Interviewer: What is the target?

Designer: A rhodanese domain-containing protein from Clostridium, possibly just one domain of it. The binder is a nanobody that sits against a mostly helical surface.

Interviewer: Here is the target sequence: MKEITTLKLKKIIETNPNTYIIDVRDKIHYDAGHIKNSINVPLYELEDFSTELPRDKDIYVICKVGNKSSNAVLMLNELGFENCINVRGGMLSYDGITEKTVR

And the starting nanobody: QVQLVESGGGLVQAGGSLRLSCAASGSISNIRIAGWYRQAPGKQRELVAAITRRGITYYADSVKGRFTISRDNAKNTVYLQMNSLKPGDTAVYYCNLLDFIPRSFEDYWGQGTQVTVSS

The predicted pose of the binder on its target:
């Protein structure tokens, strides 16, 4: 499984604002704080959402600590995605720019 | 209510083998993914091996070729065969089962089993 650290993800985002990031946490956790421009795809919605995912660019997958996002990458690999990258350490370790969902 | 019972850990000399088992008790219907994680003192928990319902496997690079994950769906049991063990494999090993249910999932973890590899 391809993996990177949260520090490396932060640098990738800083150099490419179009970096494609999915956050597989529940909506409540996503709304409370997430990486700017990341897309919330709770794990149980992932298979249905997969038709929206790009096949021709890297997909960074993040959760709280990296465990559920590992499961997400395995599910996407089974669906034929080859460019999914797990973010080790998850949102708990991420120290870059985050935002909250306005309600 | 589901409980996971891990077994098969212990102390082994380098080059030795262990077979971990993780048996689910209770009502579990649709294990989408089963996995083994490990955590050494002072380190983050890492995914060691995983197997999907369709039998697709993943192995961490550090264990590839030495470890084999398998599952017996009739017994709701997941195995990790660990061969050619190294001192660096010393950790607490955790079984994880992801049970997929409509519009949700259940994420079950075992309590952990110690594996110690002496040089």
């Amino acid at each position: 499984m391809k993996e990177i650290t949260t520090l490396k993800l932060k640098k990738i985002i800083e150099t490419n604002p179009n970096t494609y990031i999915i956050d597989v946490r529940d909506k409540i956790h996503y709304d409370a704080g997430h990486i700017k421009n990341s897309i919330n795809v709770p794990l149980y919605e992932l298979e249905d959402f997969s038709t929206e995912l790009p096949r021709d660019k890297d997909i960074y997958v993040i959760c709280k600590v990296g465990n559920k996002s590992s499961n997400a990458v395995l599910m996407l690999n089974e669906l034929g995605f080859e460019n999914c990258i797990n973010v080790r350490g998850g949102m708990l370790s991420y120290d870059g720019i985050t935002e909250k969902t306005v309600r | 209510q589901v409980q996971l019972v891990e077994s098969g850990g212990g102390l082994v000399q380098a080059g030795g083998s262990l077979r971990l088992s993780c048996a689910a008790s209770g009502s579990i219907s649709n294990i989408r993914i089963a996995g083994w994680y490990r955590q050494a003192p002072g380190k983050q928990r890492e995914l060691v091996a995983a197997i999907t319902r369709r039998g697709i496997t993943y192995y961490a690079d550090s264990v590839k070729g030495r470890f084999t994950i398998s599952r017996d769906n009739a017994k709701n049991t997941v195995y990790l065969q660990m061969n050619s063990l190294k001192p660096g494999d010393t950790a607490v090993y955790y079984c994880n089962l992801l049970d997929f249910i409509p519009r949700s999932f259940e994420d079950y973890w075992g309590q952990g089993t110690q594996v110690t590899v002496s040089s």

Numbering runs sequentially along each chain, without an antibody scheme. What does the site look like?

Designer: The target offers a hydrophobic patch, including Leu43, Tyr44, Leu74 and Met75, with polar and charged neighbors. The binder's Ile33 rests on Asn71, Leu74 and Met75, its Leu98 on Leu43 and Asn71, and its framework Tyr37 and Trp109 on Asn67. Target Glu78 takes a salt bridge from binder Arg32 and a hydrogen bond from Thr52.

All structures and outcomes here are predictions, with no measured affinity behind them. Each step makes a substitution in the binder and is compared with the parent, the best design so far.

Interviewer: We begin with p.Ser104Glu in CDR3, where the serine grazes target Tyr44. What happens?

Designer: It is predicted to weaken binding, so the parent stays. The variant has no reliable pose, which leaves the cause unclear.

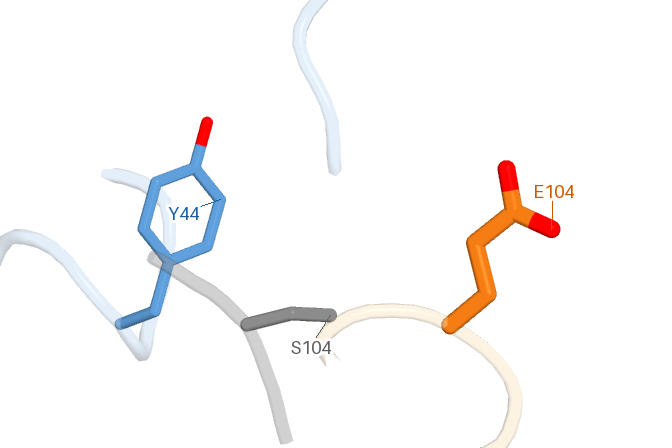
p.Ser104Glu near target Tyr44, with the variant laid onto the parent's pose, the old side chain gray, the new one orange and target residues blue. Here and below, any dashes link polar atoms that lie close in one sampled model; a bond that most other predictions lack is treated as absent in the text.

Interviewer: Its neighbor Arg103 also just brushes Tyr44. What about p.Arg103Ala?

Designer: That variant is far less likely to bind, by the model, and is dropped. Again the pose is uncertain, and so light a contact doesn't explain the loss. Both substitutions make this loop more negative, which may matter.

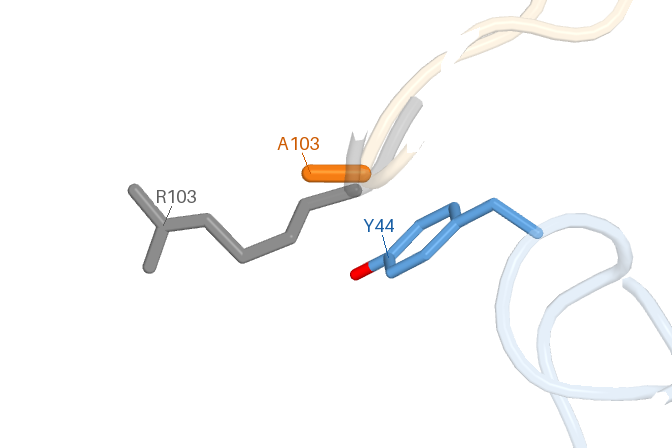
p.Arg103Ala with target Tyr44.

Interviewer: In CDR2, Ile56 lies against target Glu78. How does p.Ile56Leu fare?

Designer: It is predicted to stabilize the complex and becomes the parent. Leu56 keeps Glu78 and also reaches Asn77. Leucine branches farther from the backbone than isoleucine, which probably fits this stretch of helix better.

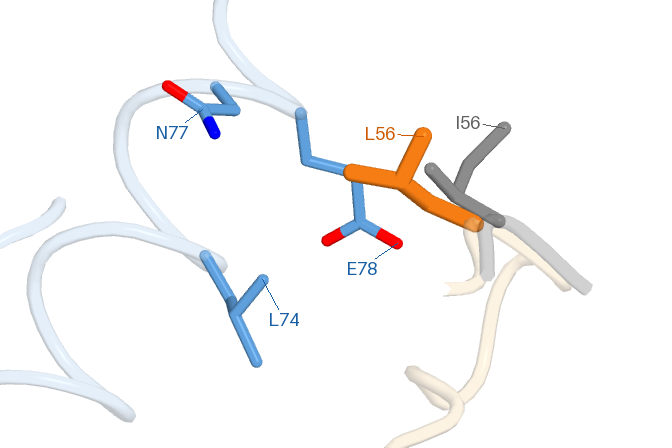
p.Ile56Leu with target Leu74, Asn77 and Glu78.

Interviewer: Phe105 in CDR3 leans on target Leu43 and Lys68. What does p.Phe105Arg do?

Designer: It is predicted to be very harmful and is discarded. Arg105 only skims target Asp26. Elsewhere, binder Arg32 loses its salt bridge to Glu78 and Ile33 leaves Met75. Putting a charge on a hydrophobic surface, near a lysine, seems to shift the whole binder.

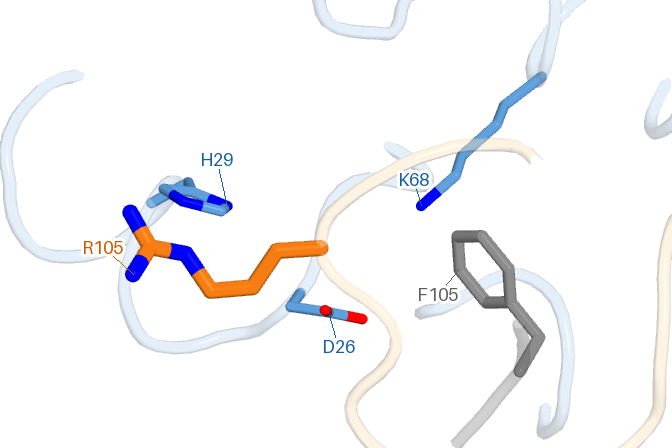
p.Phe105Arg with target Asp26, His29 and Lys68, the old binder laid onto the new pose.

Interviewer: Phe100, in the same loop, covers target Leu43, Tyr44 and Met75. And p.Phe100Lys?

Designer: This is predicted to strengthen binding, so it carries forward. Lys100 makes only faint contact with target Glu47, but binder Phe105 leaves Lys68 and takes over Tyr44 and Met75. The two rings may have been competing for one patch, and a positive charge may also suit the nearby glutamate.

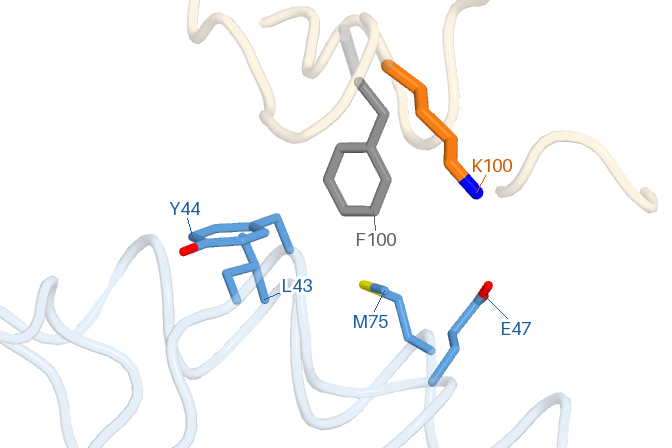
p.Phe100Lys with target Leu43, Tyr44, Glu47 and Met75.

Interviewer: Ser29 in CDR1 has no consistent contact with the target. What comes of p.Ser29Phe?

Designer: It is predicted to be harmless, without a gain, and the parent stands. The ring finds no lasting contact either, so it presumably has nothing to bury.

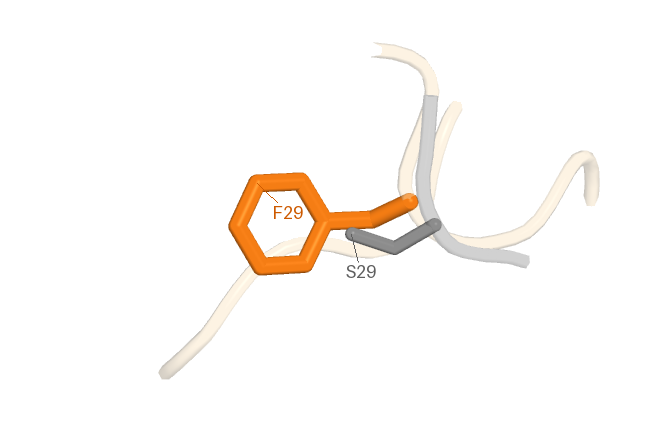
p.Ser29Phe, with no target residue close enough to draw.

Interviewer: Arg54 in CDR2 rests against target Glu78. How about p.Arg54Lys?

Designer: Predicted binding is about the same, so arginine stays. Lysine lies against Glu78 too, suggesting that this contact doesn't need arginine's particular head group.

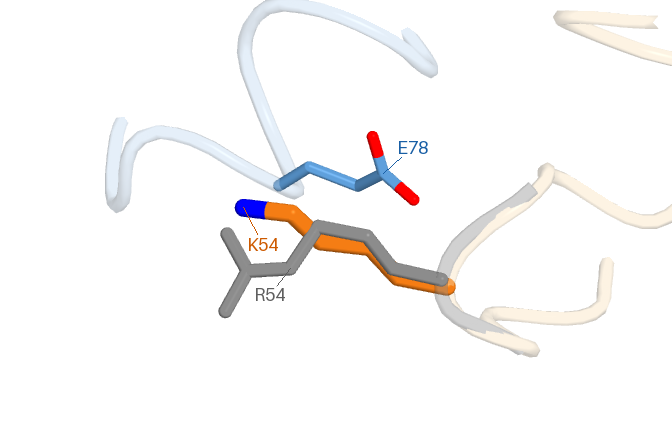
p.Arg54Lys with target Glu78.

Interviewer: At the base of CDR3, Asn96 lightly touches target Asn71. What follows from p.Asn96Tyr?

Designer: The variant is about as likely to bind, by the model, and isn't kept. Tyr96 does sit against Asn71 and hydrogen-bond to it. A new hydrogen bond often just replaces one to water, which could be why it brings no gain.

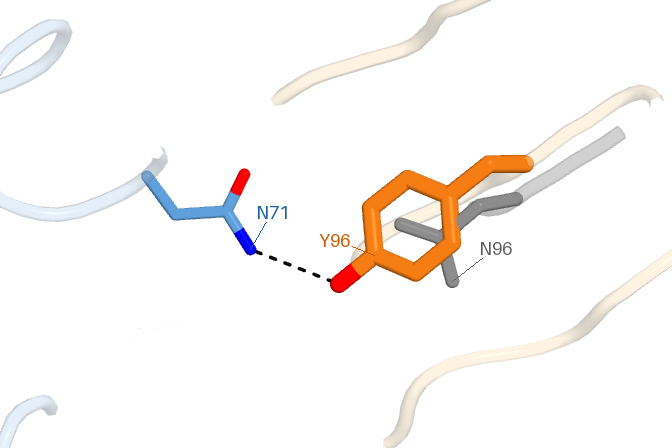
p.Asn96Tyr with target Asn71.

Interviewer: Phe105 now contacts target Leu43, Tyr44 and Met75. What about p.Phe105Ile?

Designer: That is predicted to destabilize the complex, so phenylalanine remains. Isoleucine holds Leu43 and Tyr44 but loses Met75. It is hydrophobic, yet probably too small to span the patch.

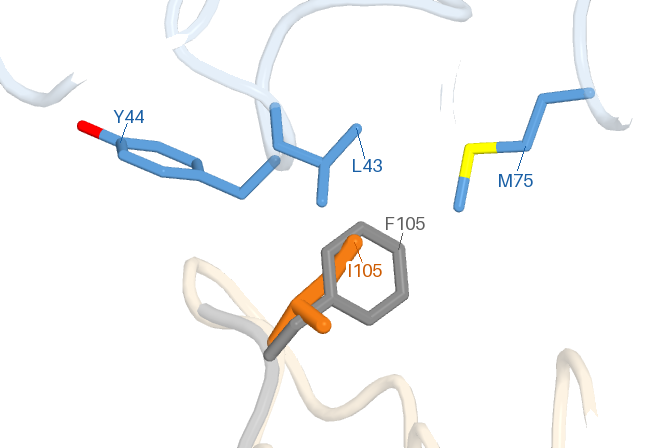
p.Phe105Ile with target Leu43, Tyr44 and Met75.

Interviewer: Back to Arg54, against target Glu78. What does p.Arg54Asp do?

Designer: It leaves predicted binding essentially unchanged and is not adopted. Asp54 still touches Glu78, despite bringing like charges close together. With lysine also tolerated, charge seems to matter little here, perhaps because water screens it.

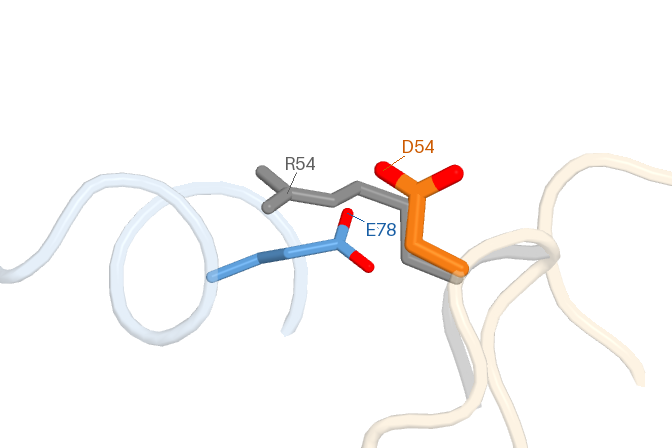
p.Arg54Asp with target Glu78.

Interviewer: And p.Phe105Trp, replacing the ring on target Leu43, Tyr44 and Met75?

Designer: Binding is predicted to weaken, and the parent is retained. Tryptophan keeps Tyr44 and Met75 but slips off Leu43. The larger ring may not seat as well.

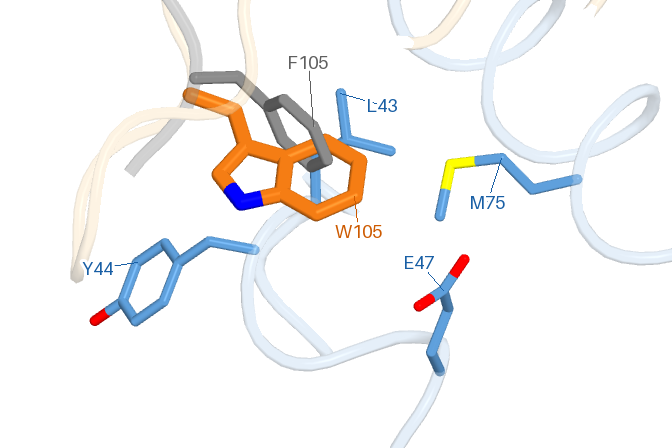
p.Phe105Trp with target Leu43, Tyr44, Glu47 and Met75.

Interviewer: In this parent, Arg32 of CDR1 forms salt bridges with target Glu47 and Glu78. What happens with p.Arg32Ala?

Designer: It is predicted to be harmful, so Arg32 stays. Alanine makes no stable contact with the target. The likely cost is the loss of a long, positive side chain linking the glutamates.

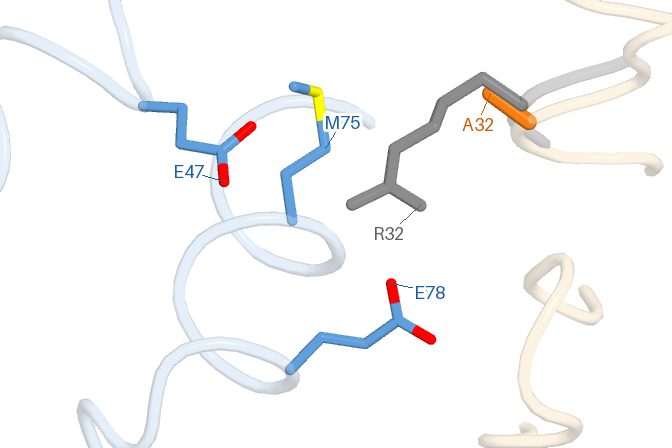
p.Arg32Ala with target Glu47, Met75 and Glu78.

Interviewer: Arg53 in CDR2 has no steady partner on the target. How does p.Arg53Ser turn out?

Designer: The variant is more likely to bind, by the model, and becomes the parent. Ser53 just grazes target Glu78, too little to explain the gain. Removing an unpaired, bulky charge may let the neighboring binder arginines settle better.

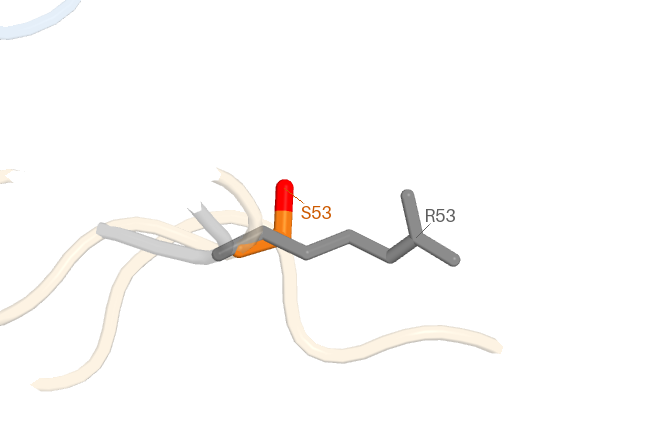
p.Arg53Ser, with no target residue close enough to draw.

Interviewer: Arg32 now lies on target Met75 as well as pairing with Glu47 and Glu78. What about p.Arg32Phe?

Designer: It is predicted to destabilize the complex greatly and is set aside. The ring keeps Met75, but the salt bridges go, and binder Ile33 loses its own contact with Met75. Taken with the alanine result, this suggests that the position needs charge, which bulk cannot replace.

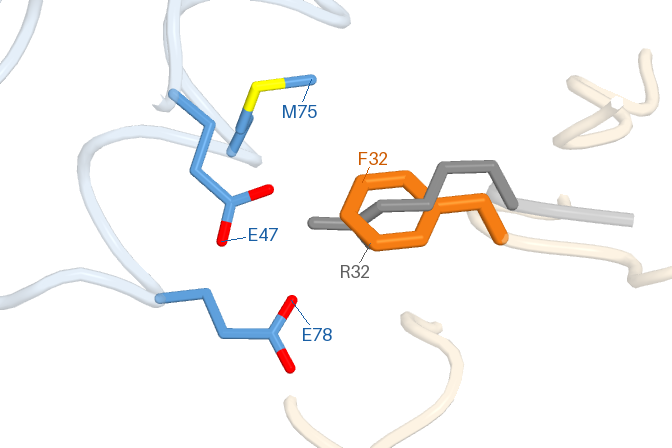
p.Arg32Phe with target Glu47, Met75 and Glu78.

Interviewer: Tyr58 in CDR2 sits on target Met1 and Leu74. What is the result of p.Tyr58Leu?

Designer: Binding is predicted to weaken sharply, so tyrosine is kept. Leucine touches the same residues, so the contacts alone don't account for it. A broad, flat ring may cover them more fully.

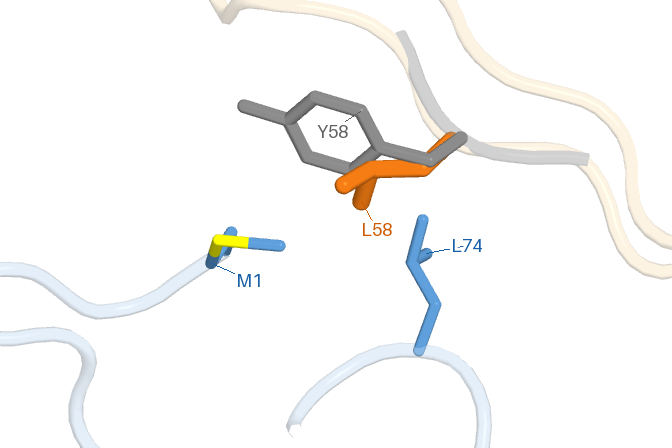
p.Tyr58Leu with target Met1 and Leu74.

Interviewer: With Ser53 in place, Phe105 still rests on target Leu43, Tyr44 and Met75. How does p.Phe105Trp do on this parent?

Designer: It is again predicted to be harmful, and the parent holds. This time tryptophan keeps Leu43 along with Tyr44 and Met75, so losing Leu43 cannot be the whole explanation. A poorer fit of the larger ring would be consistent with both results.

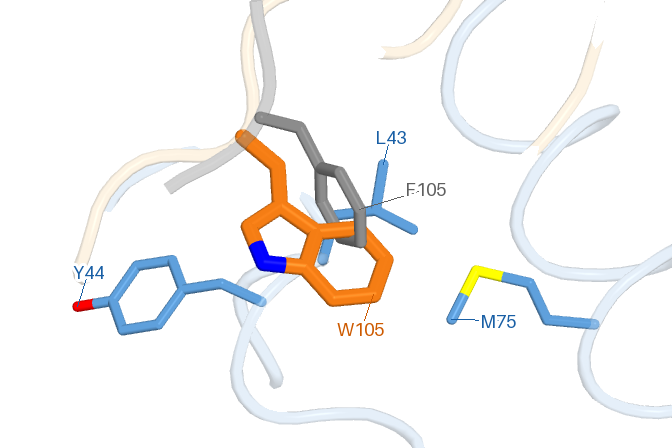
p.Phe105Trp on the Ser53 parent, with target Leu43, Tyr44 and Met75.

Interviewer: Which design is best overall?

Designer: The one carrying p.Ile56Leu, p.Phe100Lys and p.Arg53Ser. It is far more likely to bind than the starting nanobody, by the model, and its predicted interface is confident. In it, binder Arg54 also forms a salt bridge with target Glu47.

Its sequence is: QVQLVESGGGLVQAGGSLRLSCAASGSISNIRIAGWYRQAPGKQRELVAAITSRGLTYYADSVKGRFTISRDNAKNTVYLQMNSLKPGDTAVYYCNLLDKIPRSFEDYWGQGTQVTVSS

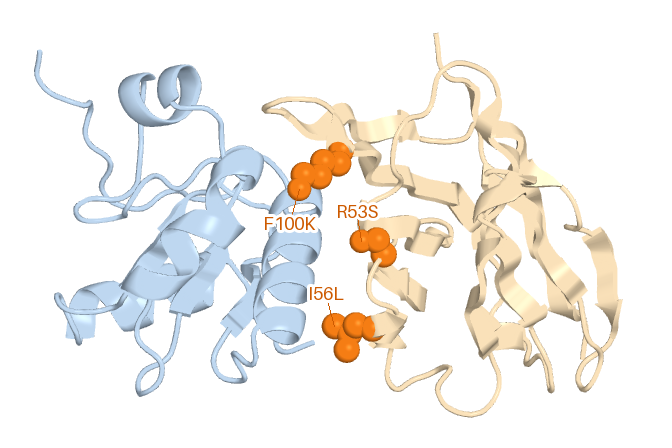
The final complex, with the target pale blue, the binder pale orange and the side chains that differ from the start as orange spheres.

Interviewer: So what does this target want from a binder?

Designer: The predictions favor arginine at binder position 32, pairing with target Glu47 and Glu78, and phenylalanine at 105, lying across Leu43, Tyr44 and Met75. They favor tyrosine at 58 over Met1 and Leu74, and leucine at 56 against Asn77 and Glu78. Lysine is preferred to phenylalanine at 100, and serine to arginine at 53. Binder Ile33, Tyr37, Thr52, Leu98 and Trp109 also contact the target throughout the comparison of start and finish, though no step tests them. Positions 29, 54 and 96 tolerate the substitutions tried, without benefit.

The predictions argue against removing the charge at 32, shrinking the ring at 58, or making 105 smaller, larger or charged. They also disfavor alanine at 103 and glutamate at 104, although both residues being replaced make only light contact.